The target is a c-type cytochrome from Oligoflexus, and the binder is a 63-residue minibinder.

Target sequence: MKFFRVGFHSISLAALLASGNALSQDNGRGERTYKLCTYCHGEQGEGRQDLAAPAIAGLPEWYLKAQLTKFYEGVRGTHPRDLGGMRMRPMAKSLFTNQNDIEAVSKFVAALPRPKLEPTVKGRPIKGQTAYQVCISCHGENGQGNQALNAPPLAGSSDWYLLSQLHNFKAGIRAGDPAKDPTGATMRPMAALLSPESMLDVVSYINVLNQKQQQPKQ

Starting binder: SKEELDKLEAKLNKLLEELLKFLDEFGDDMDDDELFEVKKEFMKTYAKLMKKYQKARNKIYGQ

Structure prediction before any mutation:
Amino acid sequence: MKFFRVGFHSISLAALLASGNALSQDNGRGERTYKLCTYCHGEQGEGRQDLAAPAIAGLPEWYLKAQLTKFYEGVRGTHPRDLGGMRMRPMAKSLFTNQNDIEAVSKFVAALPRPKLEPTVKGRPIKGQTAYQVCISCHGENGQGNQALNAPPLAGSSDWYLLSQLHNFKAGIRAGDPAKDPTGATMRPMAALLSPESMLDVVSYINVLNQKQQQPKQ
Amino acid sequence: SKEELDKLEAKLNKLLEELLKFLDEFGDDMDDDELFEVKKEFMKTYAKLMKKYQKARNKIYGQ
Repeated sequence: MKFFRVGFHSISLAALLASGNALSQDNGRGERTYKLCTYCHGEQGEGRQDLAAPAIAGLPEWYLKAQLTKFYEGVRGTHPRDLGGMRMRPMAKSLFTNQNDIEAVSKFVAALPRPKLEPTVKGRPIKGQTAYQVCISCHGENGQGNQALNAPPLAGSSDWYLLSQLHNFKAGIRAGDPAKDPTGATMRPMAALLSPESMLDVVSYINVLNQKQQQPKQ
Repeated sequence: SKEELDKLEAKLNKLLEELLKFLDEFGDDMDDDELFEVKKEFMKTYAKLMKKYQKARNKIYGQ
């Protein structure tokens, strides 16, 4: 154990350090907290399918903060069939000391470059484009999202994760109690419109939208 | 096997319980650096075990 006392001096000059130290602490806290996440989500937030950990780099800060808060508070990750969420909830409970850790790591991860993701879901993108028409009013024609509607971007997420979340919304595994998760509950009737085959198709179309965003300038 | 999968899941749950008990009992007596190192060692072990769990699960359920 490295506990020892060296306290021969009183600290009396706190006023001179306030503003500069606070800014420095915020910058370091997010990155340091994220080092704990890398074991599953990767060094650059690219995700690891073999660990069922989705890509999270470059998602909006507001969305990351909202989801981590939901895990921390037990809004997400309590349903026994939510296998990924049942892993994330105890991580959020054990790794974050308080809401400040959630805010700092959310800011850090949101600033990471969006990962280059390869499609893994196999569906029919043309049929998926038709199914996507009901998603546009909230998630945008290009899957860019809309914070005012609590609709995250869909492009830039792991396709296998999007598929699992559509299933979870439809089955009530995610946001099954609208009193506990009113913003997530909005997705349940939308997911209910999709058959399992249409879920594959719409996610395949979202992969098309994602590929367009990953392409460099013409 | 299914027996191996159940054993791996029990190990994951026990490892998490041990961390939570440790943090509950000793966490308030530790500074941020000490807490970070405990959590870091936990995550190294947990991720390795989780990878074994997911591999075993994929063999049984075809994914």

The site is a largely helical surface, where target L36, Y39, P90, M91 and L95 offer nonpolar packing and arginines lie at the edges. The binder meets it with two helices. All structures and binding outcomes here are computed, not measured. Each variant is compared with the reference, the best design so far.

## Variant 1

Binder K40, in helix 2, packs against target Y39. What is the predicted effect of K40L on binding?

Positive. Leucine keeps Y39 and adds target L36, probably because an uncharged side chain suits this greasy patch. The change is kept.

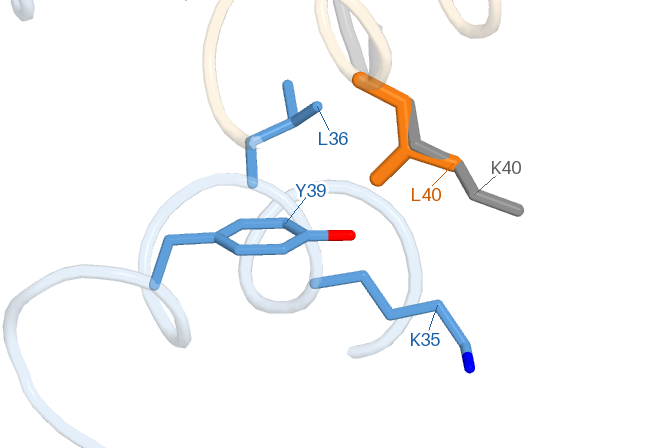
K40L beside target K35, L36 and Y39, with the old side chain gray, the new one orange and the target's residues blue. Each close-up shows one of several predicted models, with close polar atoms joined by dashes; the description keeps to bonds found in a majority of the models.

## Variant 2

Binder E9, in helix 1, has no steady contact. In helix 2, K39 touches target L36 and L95, hydrogen-bonding to the L95 backbone, and Q54 touches target D50 and A52. Is E9Y+K39R+Q54E a predicted improvement or regression?

An improvement. The binder repositions, and Y9 hydrogen-bonds to the backbone of target T78 while packing on P80 and M86. R39 bonds to the target S94 backbone, and E54 forms a salt bridge with target R87. Any of these could contribute, and all three changes carry forward.

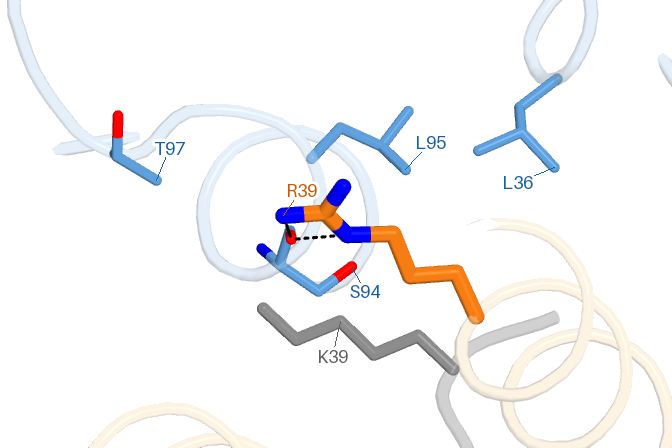
K39R with target L36, S94, L95 and T97.

## Variant 3

Binder M43, in helix 2, nestles among target L36, Y39 and M91. Does M43R reduce predicted affinity?

Yes, it seems to. Arginine hydrogen-bonds to the target L36 backbone, but binder L40 loses target Y39. A charge is probably costly in such nonpolar surroundings.

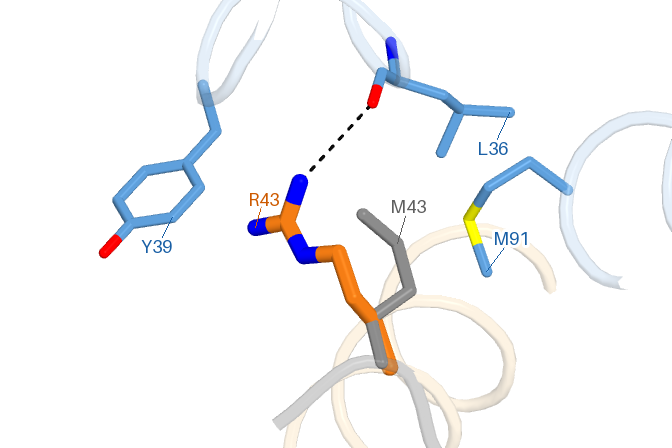
M43R with target L36, Y39 and M91.

## Variant 4

Binder L16, in helix 1, rests on target P90 and K93, while E41 has no steady contact. How does L16A+E41I affect modelled binding?

Very negatively. Alanine only grazes P90, I41 finds no partner, and the binder shifts. Lost leucine packing is the likelier cause, though the changes are not separated.

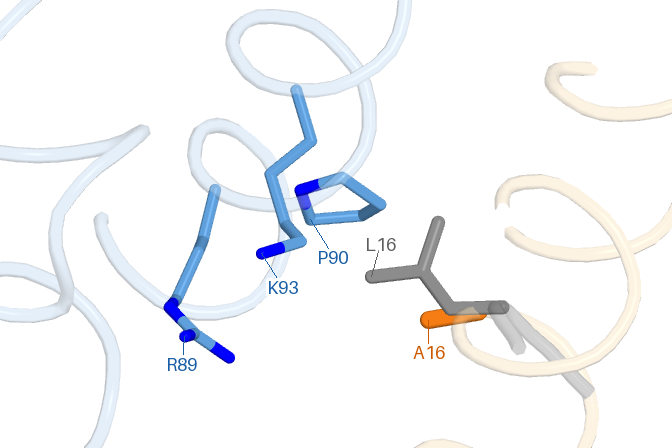
L16A with target R89, P90 and K93.

## Variant 5

Binder L23, in helix 1, just brushes target S94. Is L23Y expected to improve on the reference or fall behind?

Neither; it performs on par. Tyrosine hydrogen-bonds to S94 and reaches target T97, while binder L16 trades target K93 for R89. The added contacts bring no clear gain, and L23 stays.

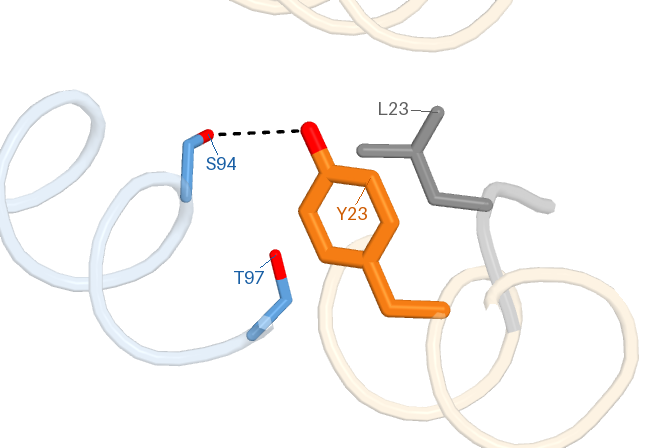
L23Y with target S94 and T97.

## Variant 6

Binder Y9 holds target T78, P80 and M86, L19 touches target F3, and E54 pairs with target R87. Does Y9E+L19F+E54Q lower computed affinity?

Yes, it appears to. The binder moves, E9 loses hold, F19 meets target S94, and Q54 has a hydrogen bond to R87 in place of the salt bridge. Undoing two earlier changes plausibly explains the loss.

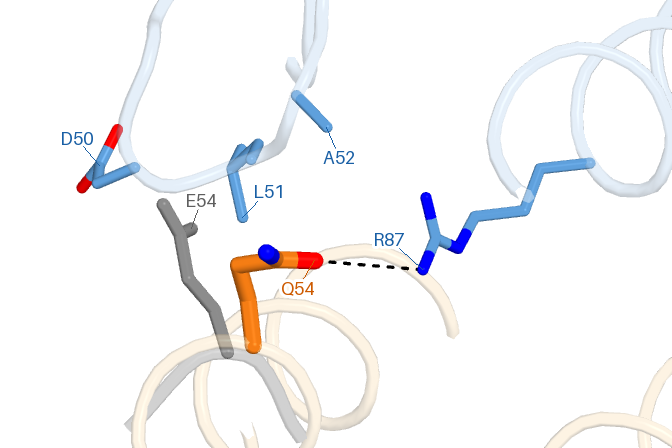
E54Q with target D50, L51, A52 and R87, the old binder laid onto the new pose.

## Variant 7

Binder Y9 bonds to the target T78 backbone and lies against P80 and M86. What is the predicted effect of Y9H alone?

Negative. Histidine loses the bond and scarcely reaches P80 and M86, suggesting that tyrosine's length and hydroxyl matter.

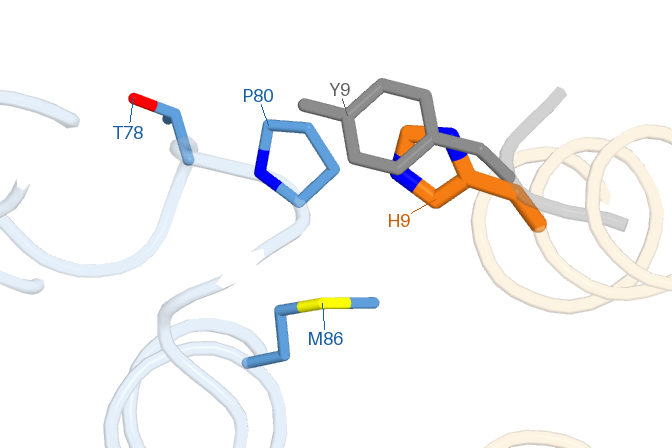
Y9H with target T78, P80 and M86.

## Variant 8

Binder D32 and E54 form salt bridges with target R32 and R87, and M43 touches target L36, Y39 and M91. Is D32E+M43L+E54F a predicted improvement or regression?

A large regression. No reliable binding arrangement emerges, so contacts cannot show which change is responsible.

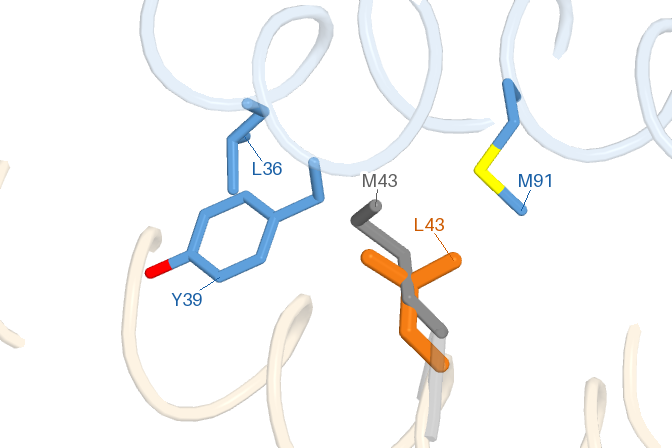
M43L with target L36, Y39 and M91, the variant laid onto the earlier design's pose.

## Variant 9

Binder N13, in helix 1, has no lasting target contact. Does N13E reduce predicted affinity?

No, affinity seems to increase. Glutamate forms a salt bridge with target R89, the likely source of the gain. E13 joins the reference.

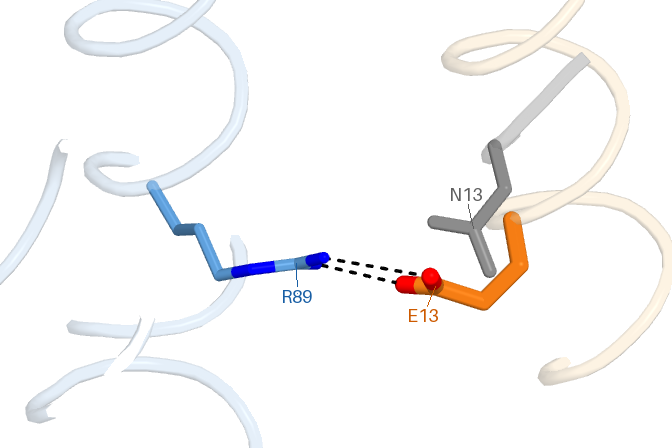
N13E with target R89.

## Variant 10

Binder R39 packs on target L36 and L95 and bonds to the S94 backbone. What does R39L do to modelled binding?

It weakens it. Leucine retains only L36, and binder M43 loses its own contact with that residue. The position seems to need a long hydrogen-bond donor, which both lysine and arginine supply.

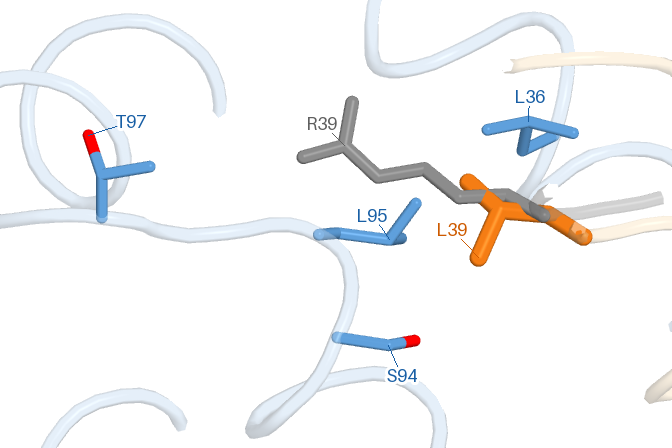
R39L with target L36, S94, L95 and T97.

## Variant 11

Binder L16 sits on target P90, and R39 spans target L36, S94 and L95. Is L16F+R39L a predicted improvement or regression?

A large regression, with no dependable placement of the binder. R39L alone costs less, so phenylalanine probably adds harm, perhaps through its bulk.

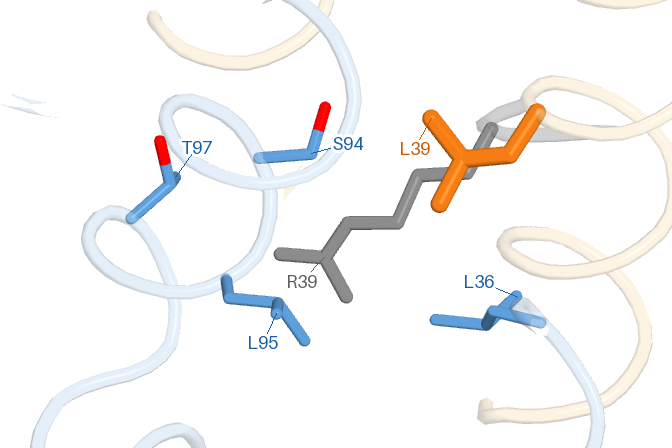
R39L with target L36, S94, L95 and T97.

## Variant 12

Binder L23 grazes target S94, F36 covers target K35 and L36, and L40 touches target Y39. Does L23S+F36W+L40M lower expected affinity?

Yes, sharply. The binder shifts: S23 reaches target T97 and N98, and W36 keeps the old partners, but binder M40 and M43 both lack contact with Y39. Disrupted nonpolar packing may be the cause, though no single change can be blamed.

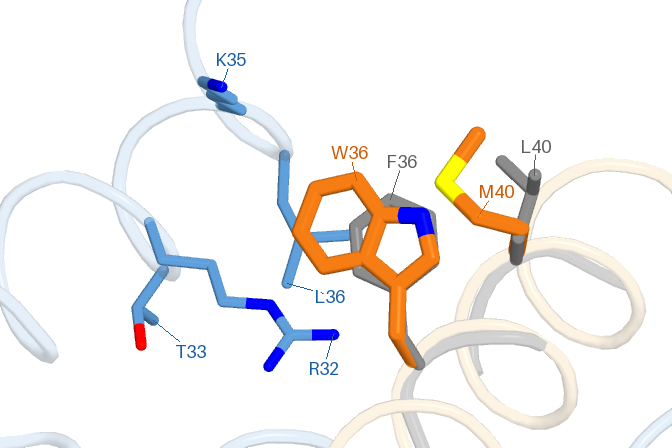
F36W+L40M with target R32, T33, K35 and L36, the old binder laid onto the new pose.

## Variant 13

Binder L16 packs against target P90. What is the predicted effect of L16R?

Strongly negative. Arginine still touches P90 but brings a positive charge near target R89, so repulsion is likely. Together with the alanine and phenylalanine variants, this points to a medium-sized nonpolar residue here.

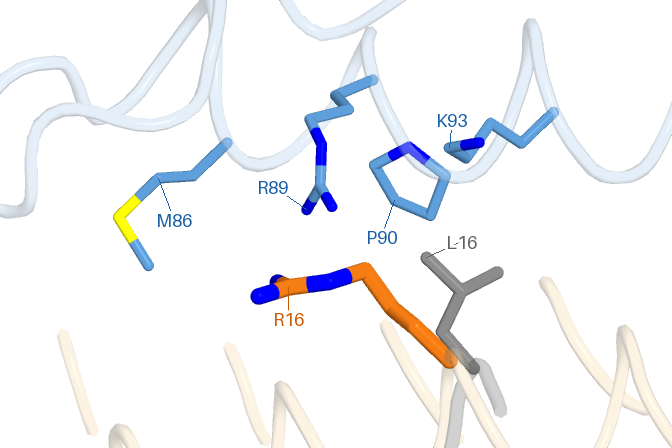
L16R with target M86, R89, P90 and K93.

## Variant 14

Binder L19, in helix 1, lightly touches target S94, and K44, in helix 2, has no steady partner. Is L19H+K44F a predicted improvement or regression?

An improvement. H19 packs against S94 and hydrogen-bonds to it, F44 settles on target Y39, and binder F42 also reaches S94. Either the polar match or the aromatic packing could help, and both changes are kept.

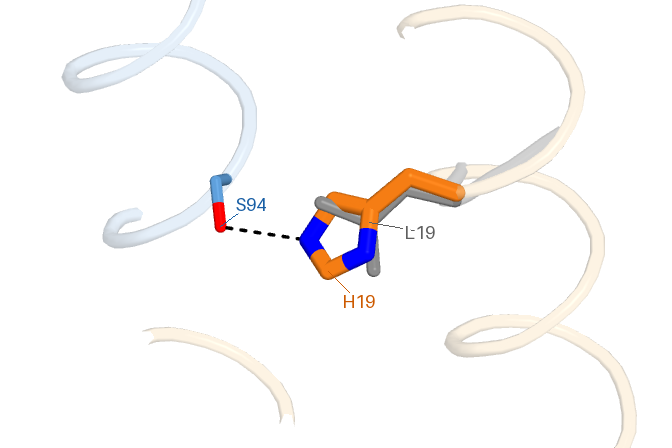
L19H with target S94.

## Variant 15

Binder E13 pairs with target R89, and M43 contacts target L36, Y39 and M91. Does E13T+M43I reduce computed affinity?

Yes, it seems to. Threonine loses the salt bridge, isoleucine misses Y39, and binder D32 parts from target R32. Both changes may contribute, with branched isoleucine perhaps lacking methionine's reach.

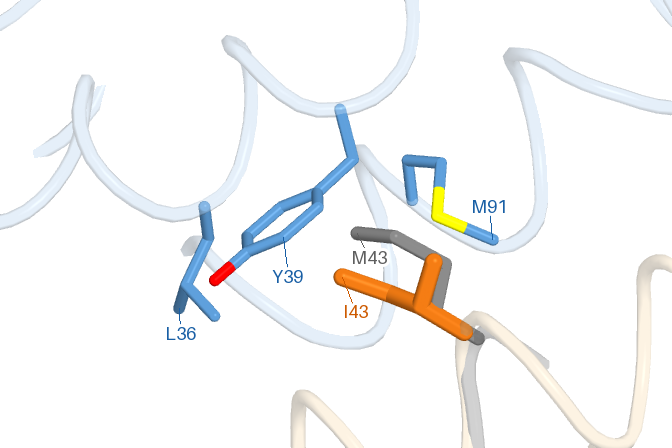
M43I with target L36, Y39 and M91.

## Variant 16

Binder L20, in helix 1, leans on target K93. What is the predicted effect of L20Y on binding?

Negative. Tyrosine hydrogen-bonds to target Y72 and adds T97, but binder Y9, M43 and Y61 lose target P80, L36 and R81, respectively. Fitting in the ring may loosen packing elsewhere.

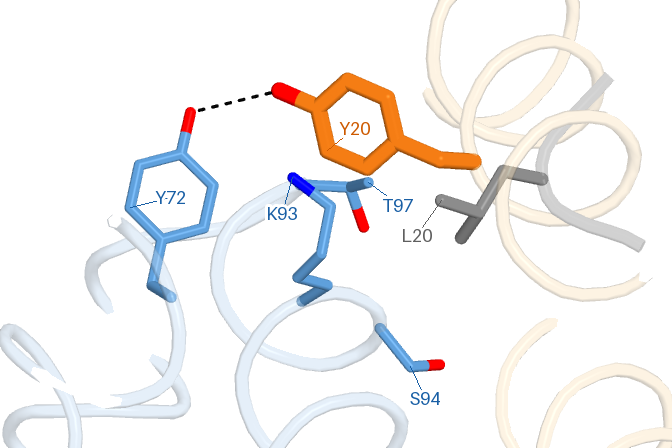
L20Y with target Y72, K93, S94 and T97.

## Variant 17

Binder A47, in helix 2, makes no steady target contact. Is A47G a predicted improvement or regression?

Neither; it roughly matches the reference. Glycine also has no steady contact, which probably explains the indifference. A47 stays.

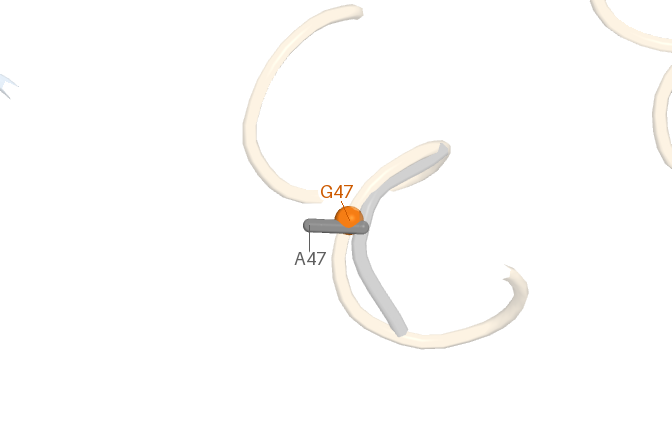
A47G, with no target residue close enough to be drawn.

## What the target wants

The best design is variant 14, which carries E9Y+N13E+L19H+K39R+K40L+K44F+Q54E and is predicted to bind far better than the start.

Final binder: SKEELDKLYAKLEKLLEEHLKFLDEFGDDMDDDELFEVRLEFMFTYAKLMKKYEKARNKIYGQ

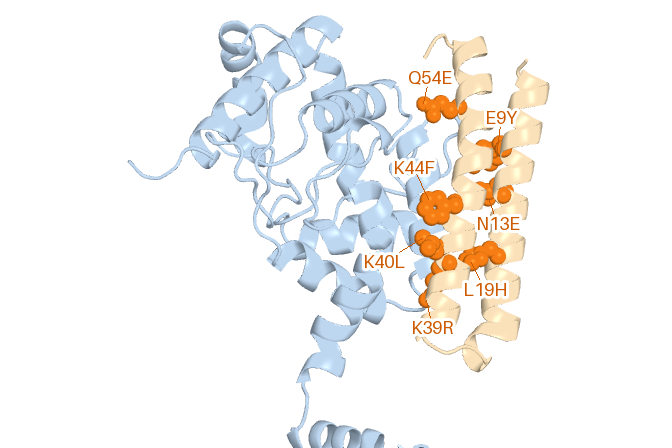
The final complex, with the target pale blue, the binder pale orange and side chains that differ from the start as orange spheres.

The predictions favor a nonpolar center, with binder F36, L40, M43 and F44 covering the patch around target L36 and Y39, and binder L16 and F42 against target P90. Farther along, binder Y46, M50 and Y53 extend the packing toward target L83 and M86, though these positions are untested.

Around that center, the predictions favor polar groups that can reach a partner: binder Y9 to the target T78 backbone, R39 to the target S94 backbone, and E13 to target R89. Binder H19 at target S94 and E54 at target R87 fit this pattern, but like F44 they are only tested alongside other changes.

The models discourage arginine at binder positions 16 and 43, shorter side chains at 9 and 39, tyrosine at 20, and probably much smaller or larger residues at 16. Extra contacts alone do not guarantee stronger predicted binding, especially when existing packing is lost.